A tyrosine near the amino terminus of the target, the TipAS antibiotic-recognition domain-containing protein from Actinomycetota, was touched by both CDR2 and CDR3 of the starting nanobody. Every structure and binding outcome below was computed, and none was measured.

Target sequence: MSTTNSYAEEAAQRWPKEYVESNLKLKSMSKEDQQKLFKLGSDNIKDIADAFVLQKAANSPEVQKLVKIHYNWVSVFWTPTKDAYIGLGQMYVSDERFTQNYDKYAPGCAAFMAQAMDIYAQENLSN

Starting nanobody: QVQLVESGGGLVQPGGSLRLSCAASGFTFGINAMGWYRQAPGKQRELVARFDSRGTANYADSVKGRFTISGDNAKNTVYLQMNSLKPEDTAVYYCNAERPLPAGYFIYLDYWGQGTQVTVSS

This is the structural model for those sequences.
Amino acid sequence: MSTTNSYAEEAAQRWPKEYVESNLKLKSMSKEDQQKLFKLGSDNIKDIADAFVLQKAANSPEVQKLVKIHYNWVSVFWTPTKDAYIGLGQMYVSDERFTQNYDKYAPGCAAFMAQAMDIYAQENLSN
Amino acid sequence: QVQLVESGGGLVQPGGSLRLSCAASGFTFGINAMGWYRQAPGKQRELVARFDSRGTANYADSVKGRFTISGDNAKNTVYLQMNSLKPEDTAVYYCNAERPLPAGYFIYLDYWGQGTQVTVSS
């Protein structure tokens, strides 16, 4: 067994069902569709960061609309339950590999997103 | 457009050395997201050397002590120093880079270079 882990190897060991489902979904897309999906995700991060810098409330209609876009984007890959979506937001805060996607724009942005995701999940999702 | 370009392969005698380079363009990965694999004819591609997600260098058992992975974040480039080369090291060497998506811990985009041939022969 290799002593070396990539992100992909770690993910496949820890979440084999979700890894297989996501990989099949990505493989089914054209390269053009993958690029559009990637841009949608990166644009959403920038929009959340802009709202954070402008001091918009996490429960505001503007921020919650952006979180809905994020939820729909995640749902292309897997469909989170309420607790799973809250957990995803907690990972954005606790795992620096994901925190940096948000905090590169402003420190604390990942925590703001996690709060906004928690609000969205409580209002819109079930287990 | 993301591209990975390997270079530095060639023909070398047993005991010789080569240094491979992989230059990334179109996205800044960081060396922690990059690594080296190889594929010999008729065999499955195997890991050679990679930084894990925490920045620790890891090697296949067959190359430990002979190969060294390093990187230069400013140049968006990862390297593989290969010393004490053996005929069994003959393979196409591929650079890999992973781009994780925030959609979930288990969702990555993989990028691969076209490969560079390393041949170790008397």

Residues were numbered sequentially along each chain, not by an antibody scheme. All substitutions were in the nanobody, and each mutant was compared with its parent sequence, the best design up to that point.

## Mutant 1

Tyr105Asp replaced a CDR3 residue that hydrogen-bonded to target Glu10, Arg14 and Arg97 and lay against Trp15, Met91 and Phe98. Predicted binding was reduced, and the mutant could not be placed reliably. A short carboxylate probably suited neither the hydrophobic walls of this pocket nor the nearby target Glu10 and Asp95.

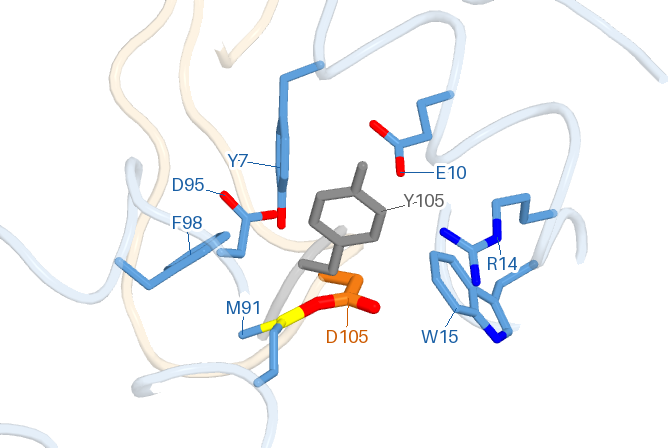
Tyr105Asp beside target Glu10, Arg14, Trp15 and Asp95, with the old side chain gray, the new one orange and target residues blue. These views use one predicted model apiece and draw its polar contacts as dashes; the discussion ignores those that don't recur across predictions.

## Mutant 2

Tyr105Trp was paired with Phe106Ile, which removed a ring contacting target Trp15, Glu18, Tyr19, Ser22 and Trp78. The mutant was expected to be a weaker binder, and its position was uncertain. Crowding at 105 or lost aromatic contact at 106 could have been responsible.

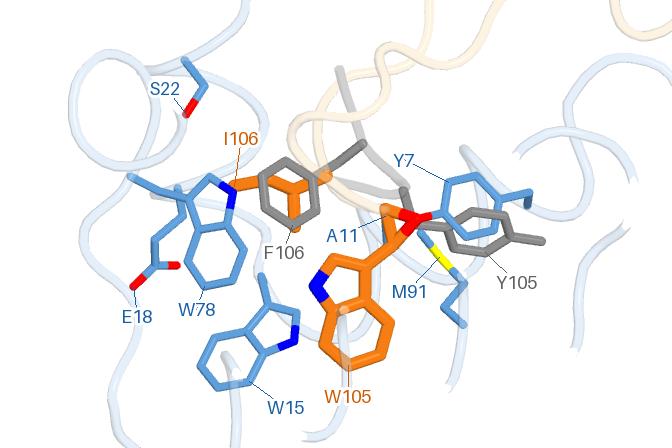
Tyr105Trp and Phe106Ile near target Trp15, Glu18 and Trp78.

## Mutant 3

Tyr105Met accompanied Ile107Tyr and Leu109Phe. In the parent sequence, Ile107 touched target Ser22 and Phe77, and Leu109 touched Leu26 and Phe38. Predicted affinity was much lower, with no dependable model of the complex. Methionine could not reproduce the tyrosine's hydrogen bonds, and the two added rings may have been too bulky.

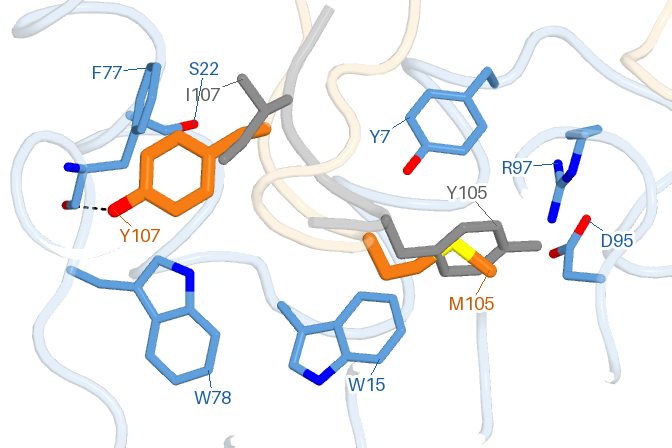
Tyr105Met and Ile107Tyr near target Trp15, Ser22 and Phe77.

## Mutant 4

Gly104Met, Tyr105Gln and Tyr108Phe altered three CDR3 positions. Gly104 had grazed target Trp78, Leu88, Met91 and Phe98, while Tyr108 had rested against Tyr7 and Ala8. By the model, this mutant was less likely to bind. Its placement was unresolved, but a long side chain at 104 may have lacked room.

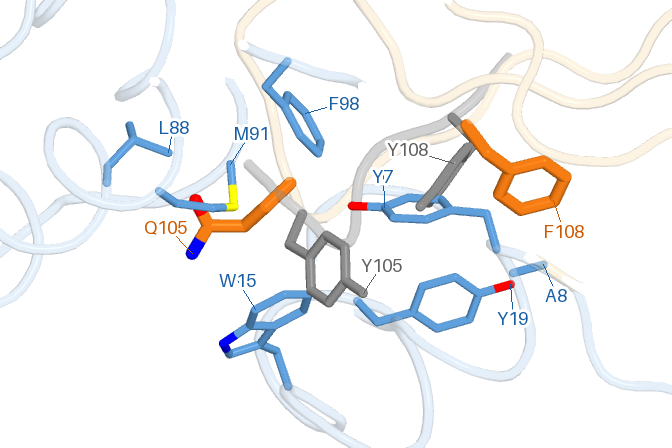
Tyr105Gln and Tyr108Phe near target Tyr7, Ala8, Trp15 and Met91.

## Mutant 5

Asp52Asn and Asn58Leu in CDR2 were combined with Tyr108Met. Asp52 had only brushed target Asn5, Asn58 had touched Thr4, and Tyr108 had met Tyr7 and Ala8. Predicted binding was sharply reduced. All three changes lay along the target's amino-terminal segment, but without a reliable complex the cause could not be assigned.

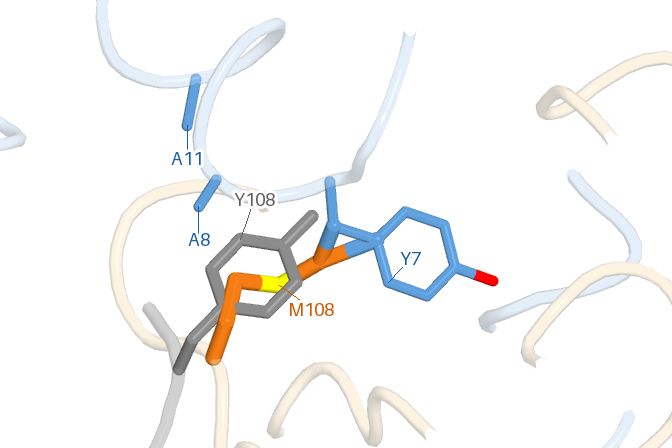
Tyr108Met near target Tyr7, Ala8 and Ala11.

## Mutant 6

Tyr105Arg replaced the tyrosine bonded to target Glu10, Arg14 and Arg97, and Ile107Val shortened the side chain facing Ser22 and Phe77. Predicted affinity was much higher, and this mutant became the parent sequence.

Arg105 formed salt bridges with target Glu10 and Asp95 while lying against Trp15, Met91 and Phe98. These pairings apparently outweighed repulsion from target Arg14 and Arg97. Val107 kept only the Phe77 contact. The nanobody also shifted, bringing its Phe29 against target Phe38, Gly41 and Ser42, so the gain could not be credited to one residue.

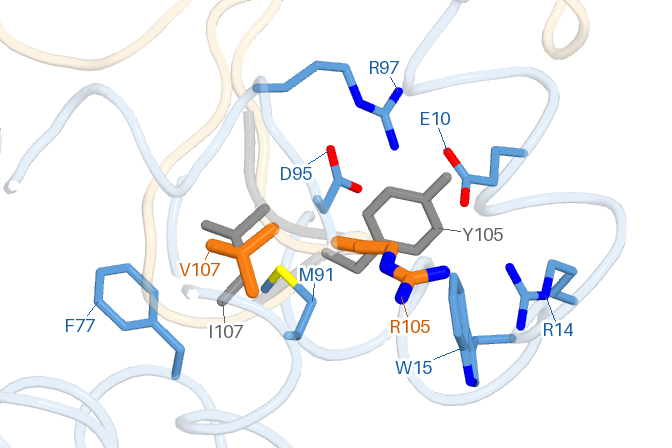
Tyr105Arg and Ile107Val with target Glu10, Phe77, Asp95 and Arg97.

## Mutant 7

Arg105Lys exchanged the residue bridging target Glu10 and Asp95 for another cation. Predicted binding was essentially unchanged, and arginine was retained. Lysine kept the Asp95 salt bridge and the hydrophobic contacts but not the Glu10 bridge, suggesting that a long, positive side chain reaching Asp95 was sufficient.

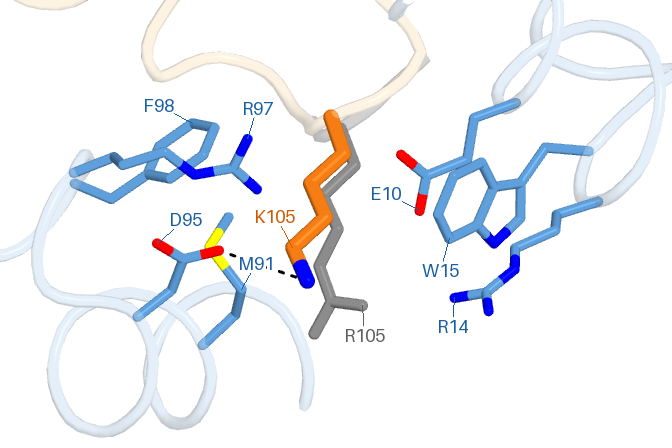
Arg105Lys among target Glu10, Trp15, Asp95 and Phe98.

## Mutant 8

Gly30Phe in CDR1 was combined with Arg99Gln and Pro100Leu. The Gly30 backbone had hydrogen-bonded to target Asn101, Arg99 had touched Phe38, and Pro100 had touched Tyr7 and Phe98. Predicted binding was improved, and all three substitutions were carried forward.

Phe30 lay against target Gln100, Asn101 and Lys104, Leu100 added a contact with Arg97, and Gln99 made no persistent contact. The nanobody shifted again, its Asn32 reaching target Tyr7 as Ile31 lost its contacts. Fuller packing at 100 may have helped, although it was not tested alone.

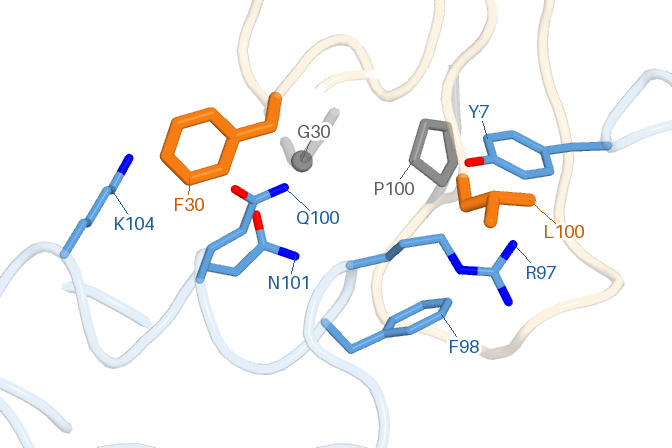
Gly30Phe and Pro100Leu with target Tyr7, Arg97, Gln100 and Asn101.

## Mutant 9

Leu101Phe, Phe106Met and Leu109Met reshaped the hydrophobic surface of CDR3. Both leucines had touched target Phe38, with Leu101 also meeting Phe77 and Leu109 meeting Leu26. Phe106 had contacted Trp15, Glu18, Tyr19 and Trp78. The mutant was expected to bind more weakly. Phe101 lost target Phe77, Met106 lost Tyr19 and Met109 lost Phe38, suggesting that shape mattered as well as hydrophobicity.

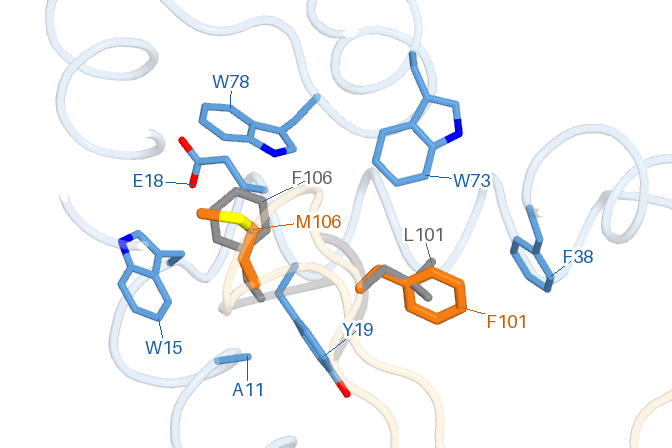
Phe106Met and Leu101Phe near target Trp15, Tyr19 and Phe38.

## Mutant 10

Phe30Ser removed the ring lying against target Gln100, Asn101 and Lys104. Predicted affinity was higher, and serine entered the parent sequence. Ser30 still touched target Gln100 and hydrogen-bonded to Asn101 through both backbone and side chain. This polar patch appeared to prefer a small hydrogen-bonding residue, so the ring had probably not been essential to the gain in mutant 8.

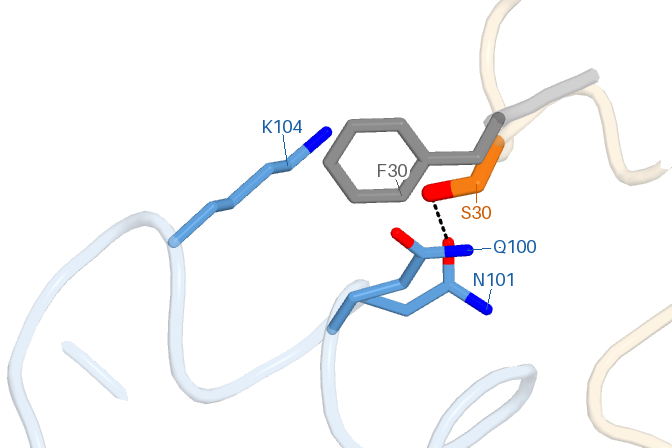
Phe30Ser beside target Gln100, Asn101 and Lys104.

## Mutant 11

Pro102Gly and Phe106Tyr were introduced together. Pro102 had rested against target Trp73 and Tyr92, and Phe106 against Trp15, Glu18, Tyr19 and Trp78, with a backbone hydrogen bond to Ser22. By the model, the mutant was far less likely to bind.

Gly102 kept a backbone hydrogen bond to target Tyr92 but lost the ring contacts, and Tyr106 lost Trp78 and Ser22. Glycine may also have loosened the loop. A new hydrogen bond from nanobody Tyr108 to target Tyr19 did not compensate.

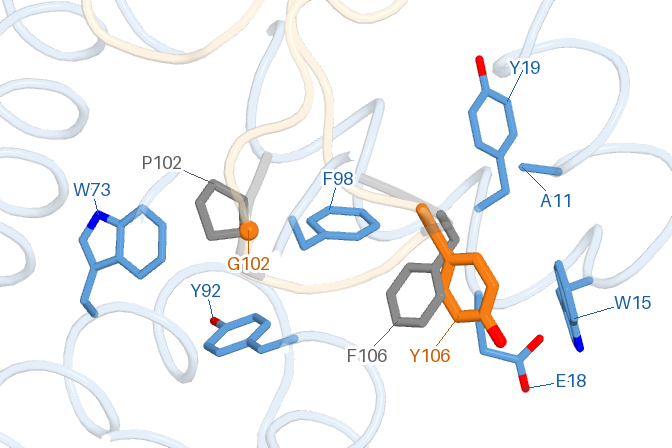
Phe106Tyr and Pro102Gly near target Trp15, Tyr19, Trp73 and Tyr92.

## Mutant 12

Thr28Tyr enlarged a CDR1 residue that only skimmed target Phe38, Ser42 and Lys104, while Leu100Phe enlarged one touching Tyr7, Arg97 and Phe98. The mutant was expected to be a stronger binder, and both substitutions were kept.

Tyr28 lay along target Phe38, Lys39 and Ser42 and made a backbone hydrogen bond to Ser42. Phe100 kept the leucine's partners. The rings probably covered these surfaces more fully, although their contributions were not separated.

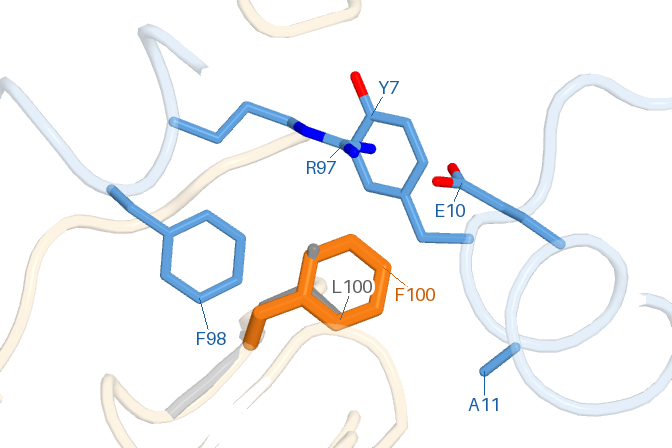
Leu100Phe among target Tyr7, Arg97 and Phe98.

## Mutant 13

Tyr28Thr removed the ring on target Phe38, Lys39 and Ser42, and Gly104Ser added a side chain where glycine had grazed Leu88, Met91 and Phe98. Predicted affinity was lower. Thr28 made only marginal contact, and Ser104 met target Trp78. The result was consistent with a useful Tyr28, but crowding at 104 could also have contributed.

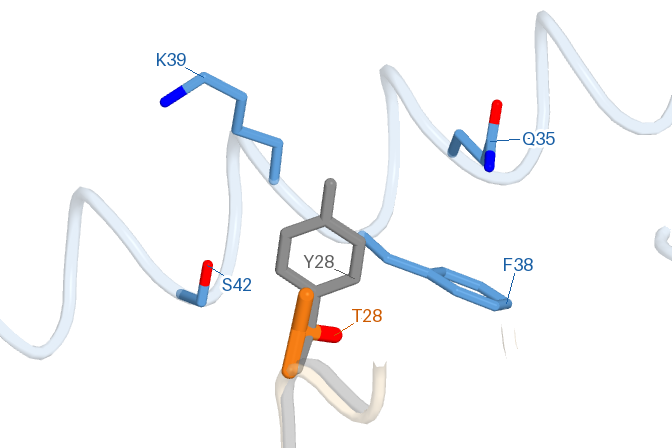
Tyr28Thr beside target Phe38, Lys39 and Ser42.

## Mutant 14

Tyr28Arg, Ala33Ile and Arg105Tyr were combined. Tyr28 had covered target Phe38, Lys39 and Ser42, Ala33 had touched Tyr7, and Arg105 had paired with Asp95. Predicted binding was greatly reduced.

Arg28 kept the same neighbors, but Ile33 scarcely reached target Tyr7, and nanobody Asn32 lost Tyr7 and Arg97. Tyr105 made a hydrogen bond to Asp95 in place of the salt bridge. The lost charge pairing and the disturbance around Tyr7 were both plausible causes.

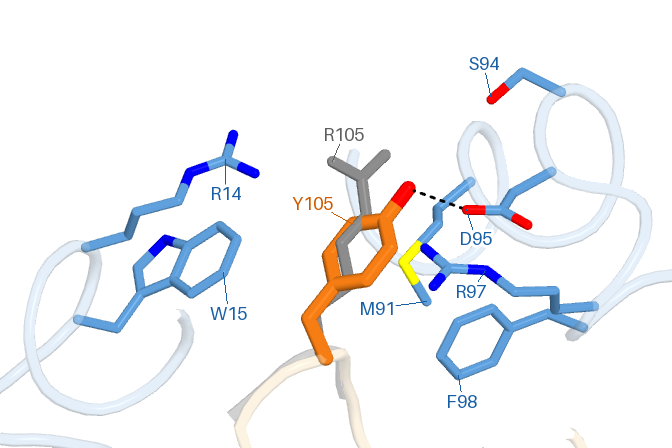
Arg105Tyr among target Trp15, Met91, Asp95 and Phe98.

## Mutant 15

Asn32Ile replaced a CDR1 residue that touched target Tyr7 and Arg97 and hydrogen-bonded to the Arg97 backbone. Predicted affinity stayed about level, so asparagine remained. Ile32 kept both contacts without the hydrogen bond, which suggested that the bond was dispensable or offset by nonpolar contact.

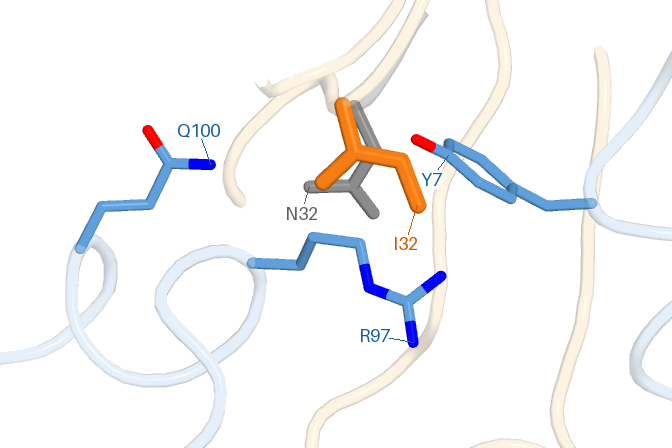
Asn32Ile beside target Tyr7, Arg97 and Gln100.

## Mutant 16

Ala103Trp enlarged a residue that touched target Trp73, Val74 and Phe77 and made a backbone hydrogen bond to Trp78. Predicted binding was little changed, and the substitution was not adopted. Trp103 additionally reached target Leu37 and Phe38 and hydrogen-bonded to the Trp73 backbone. However, nanobody Leu101 lost target Phe77 and Phe106 lost Tyr19, so gains and losses may have cancelled.

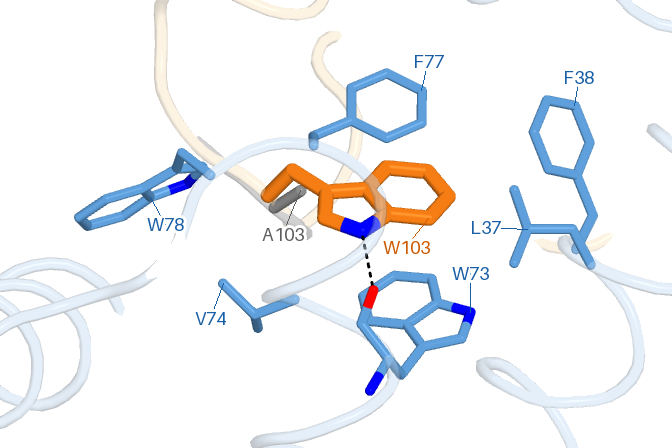
Ala103Trp among target Leu37, Phe38, Trp73 and Phe77.

## Mutant 17

Arg50Gln and Asp52Arg accompanied Tyr108Phe. Arg50 had hydrogen-bonded to the backbone of target Asn5, Asp52 had brushed Tyr7, and Tyr108 had touched Tyr7, Ala8 and Tyr19. The model made this mutant less likely to bind. Arg52 took over the Asn5 bond, but Phe108 lost target Tyr19 and nanobody Asn32 lost its packing against Arg97. Those losses may have accounted for the decline.

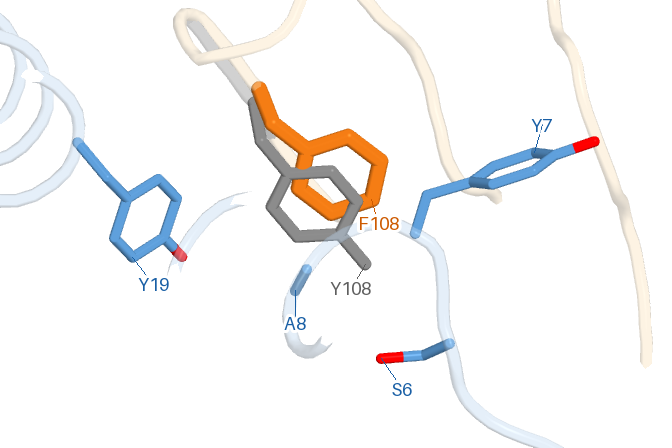
Tyr108Phe near target Tyr7, Ala8 and Tyr19.

## Final design and target preferences

Mutant 12 was the best design overall, with a confidently modelled interface and much higher predicted affinity than the starting nanobody. It carried Thr28Tyr, Gly30Ser, Arg99Gln, Pro100Phe, Tyr105Arg and Ile107Val.

Final nanobody: QVQLVESGGGLVQPGGSLRLSCAASGFYFSINAMGWYRQAPGKQRELVARFDSRGTANYADSVKGRFTISGDNAKNTVYLQMNSLKPEDTAVYYCNAEQFLPAGRFVYLDYWGQGTQVTVSS

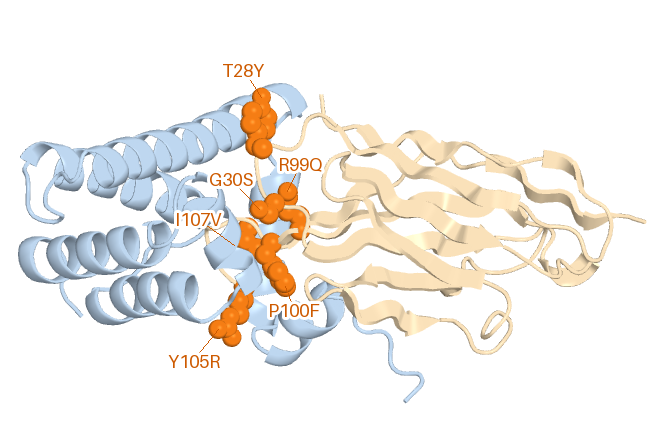
The final complex, with the target pale blue, the nanobody pale orange and side chains that differ from the start as orange spheres.

The predictions favored a long cation, arginine or lysine, at nanobody position 105, paired with target Asp95 beside Trp15, Met91 and Phe98. They also favored serine over phenylalanine at 30, facing target Asn101. Aromatic residues were preferred at 28, against target Phe38 and Ser42, and at 100, against Tyr7 and Phe98, although these were introduced together.

Nanobody Phe29, Leu101, Pro102, Phe106, Val107, Tyr108 and Leu109 supplied much of the remaining hydrophobic interface. Isoleucine at 32 and tryptophan at 103 were tolerated without predicted benefit. The predictions argued against aspartate at 105. On the weaker evidence of combined substitutions, they also disfavored neutral residues there, side chains at Gly104, bulk at Ala33, and replacement of Pro102, Phe106, Tyr108 or the two leucines.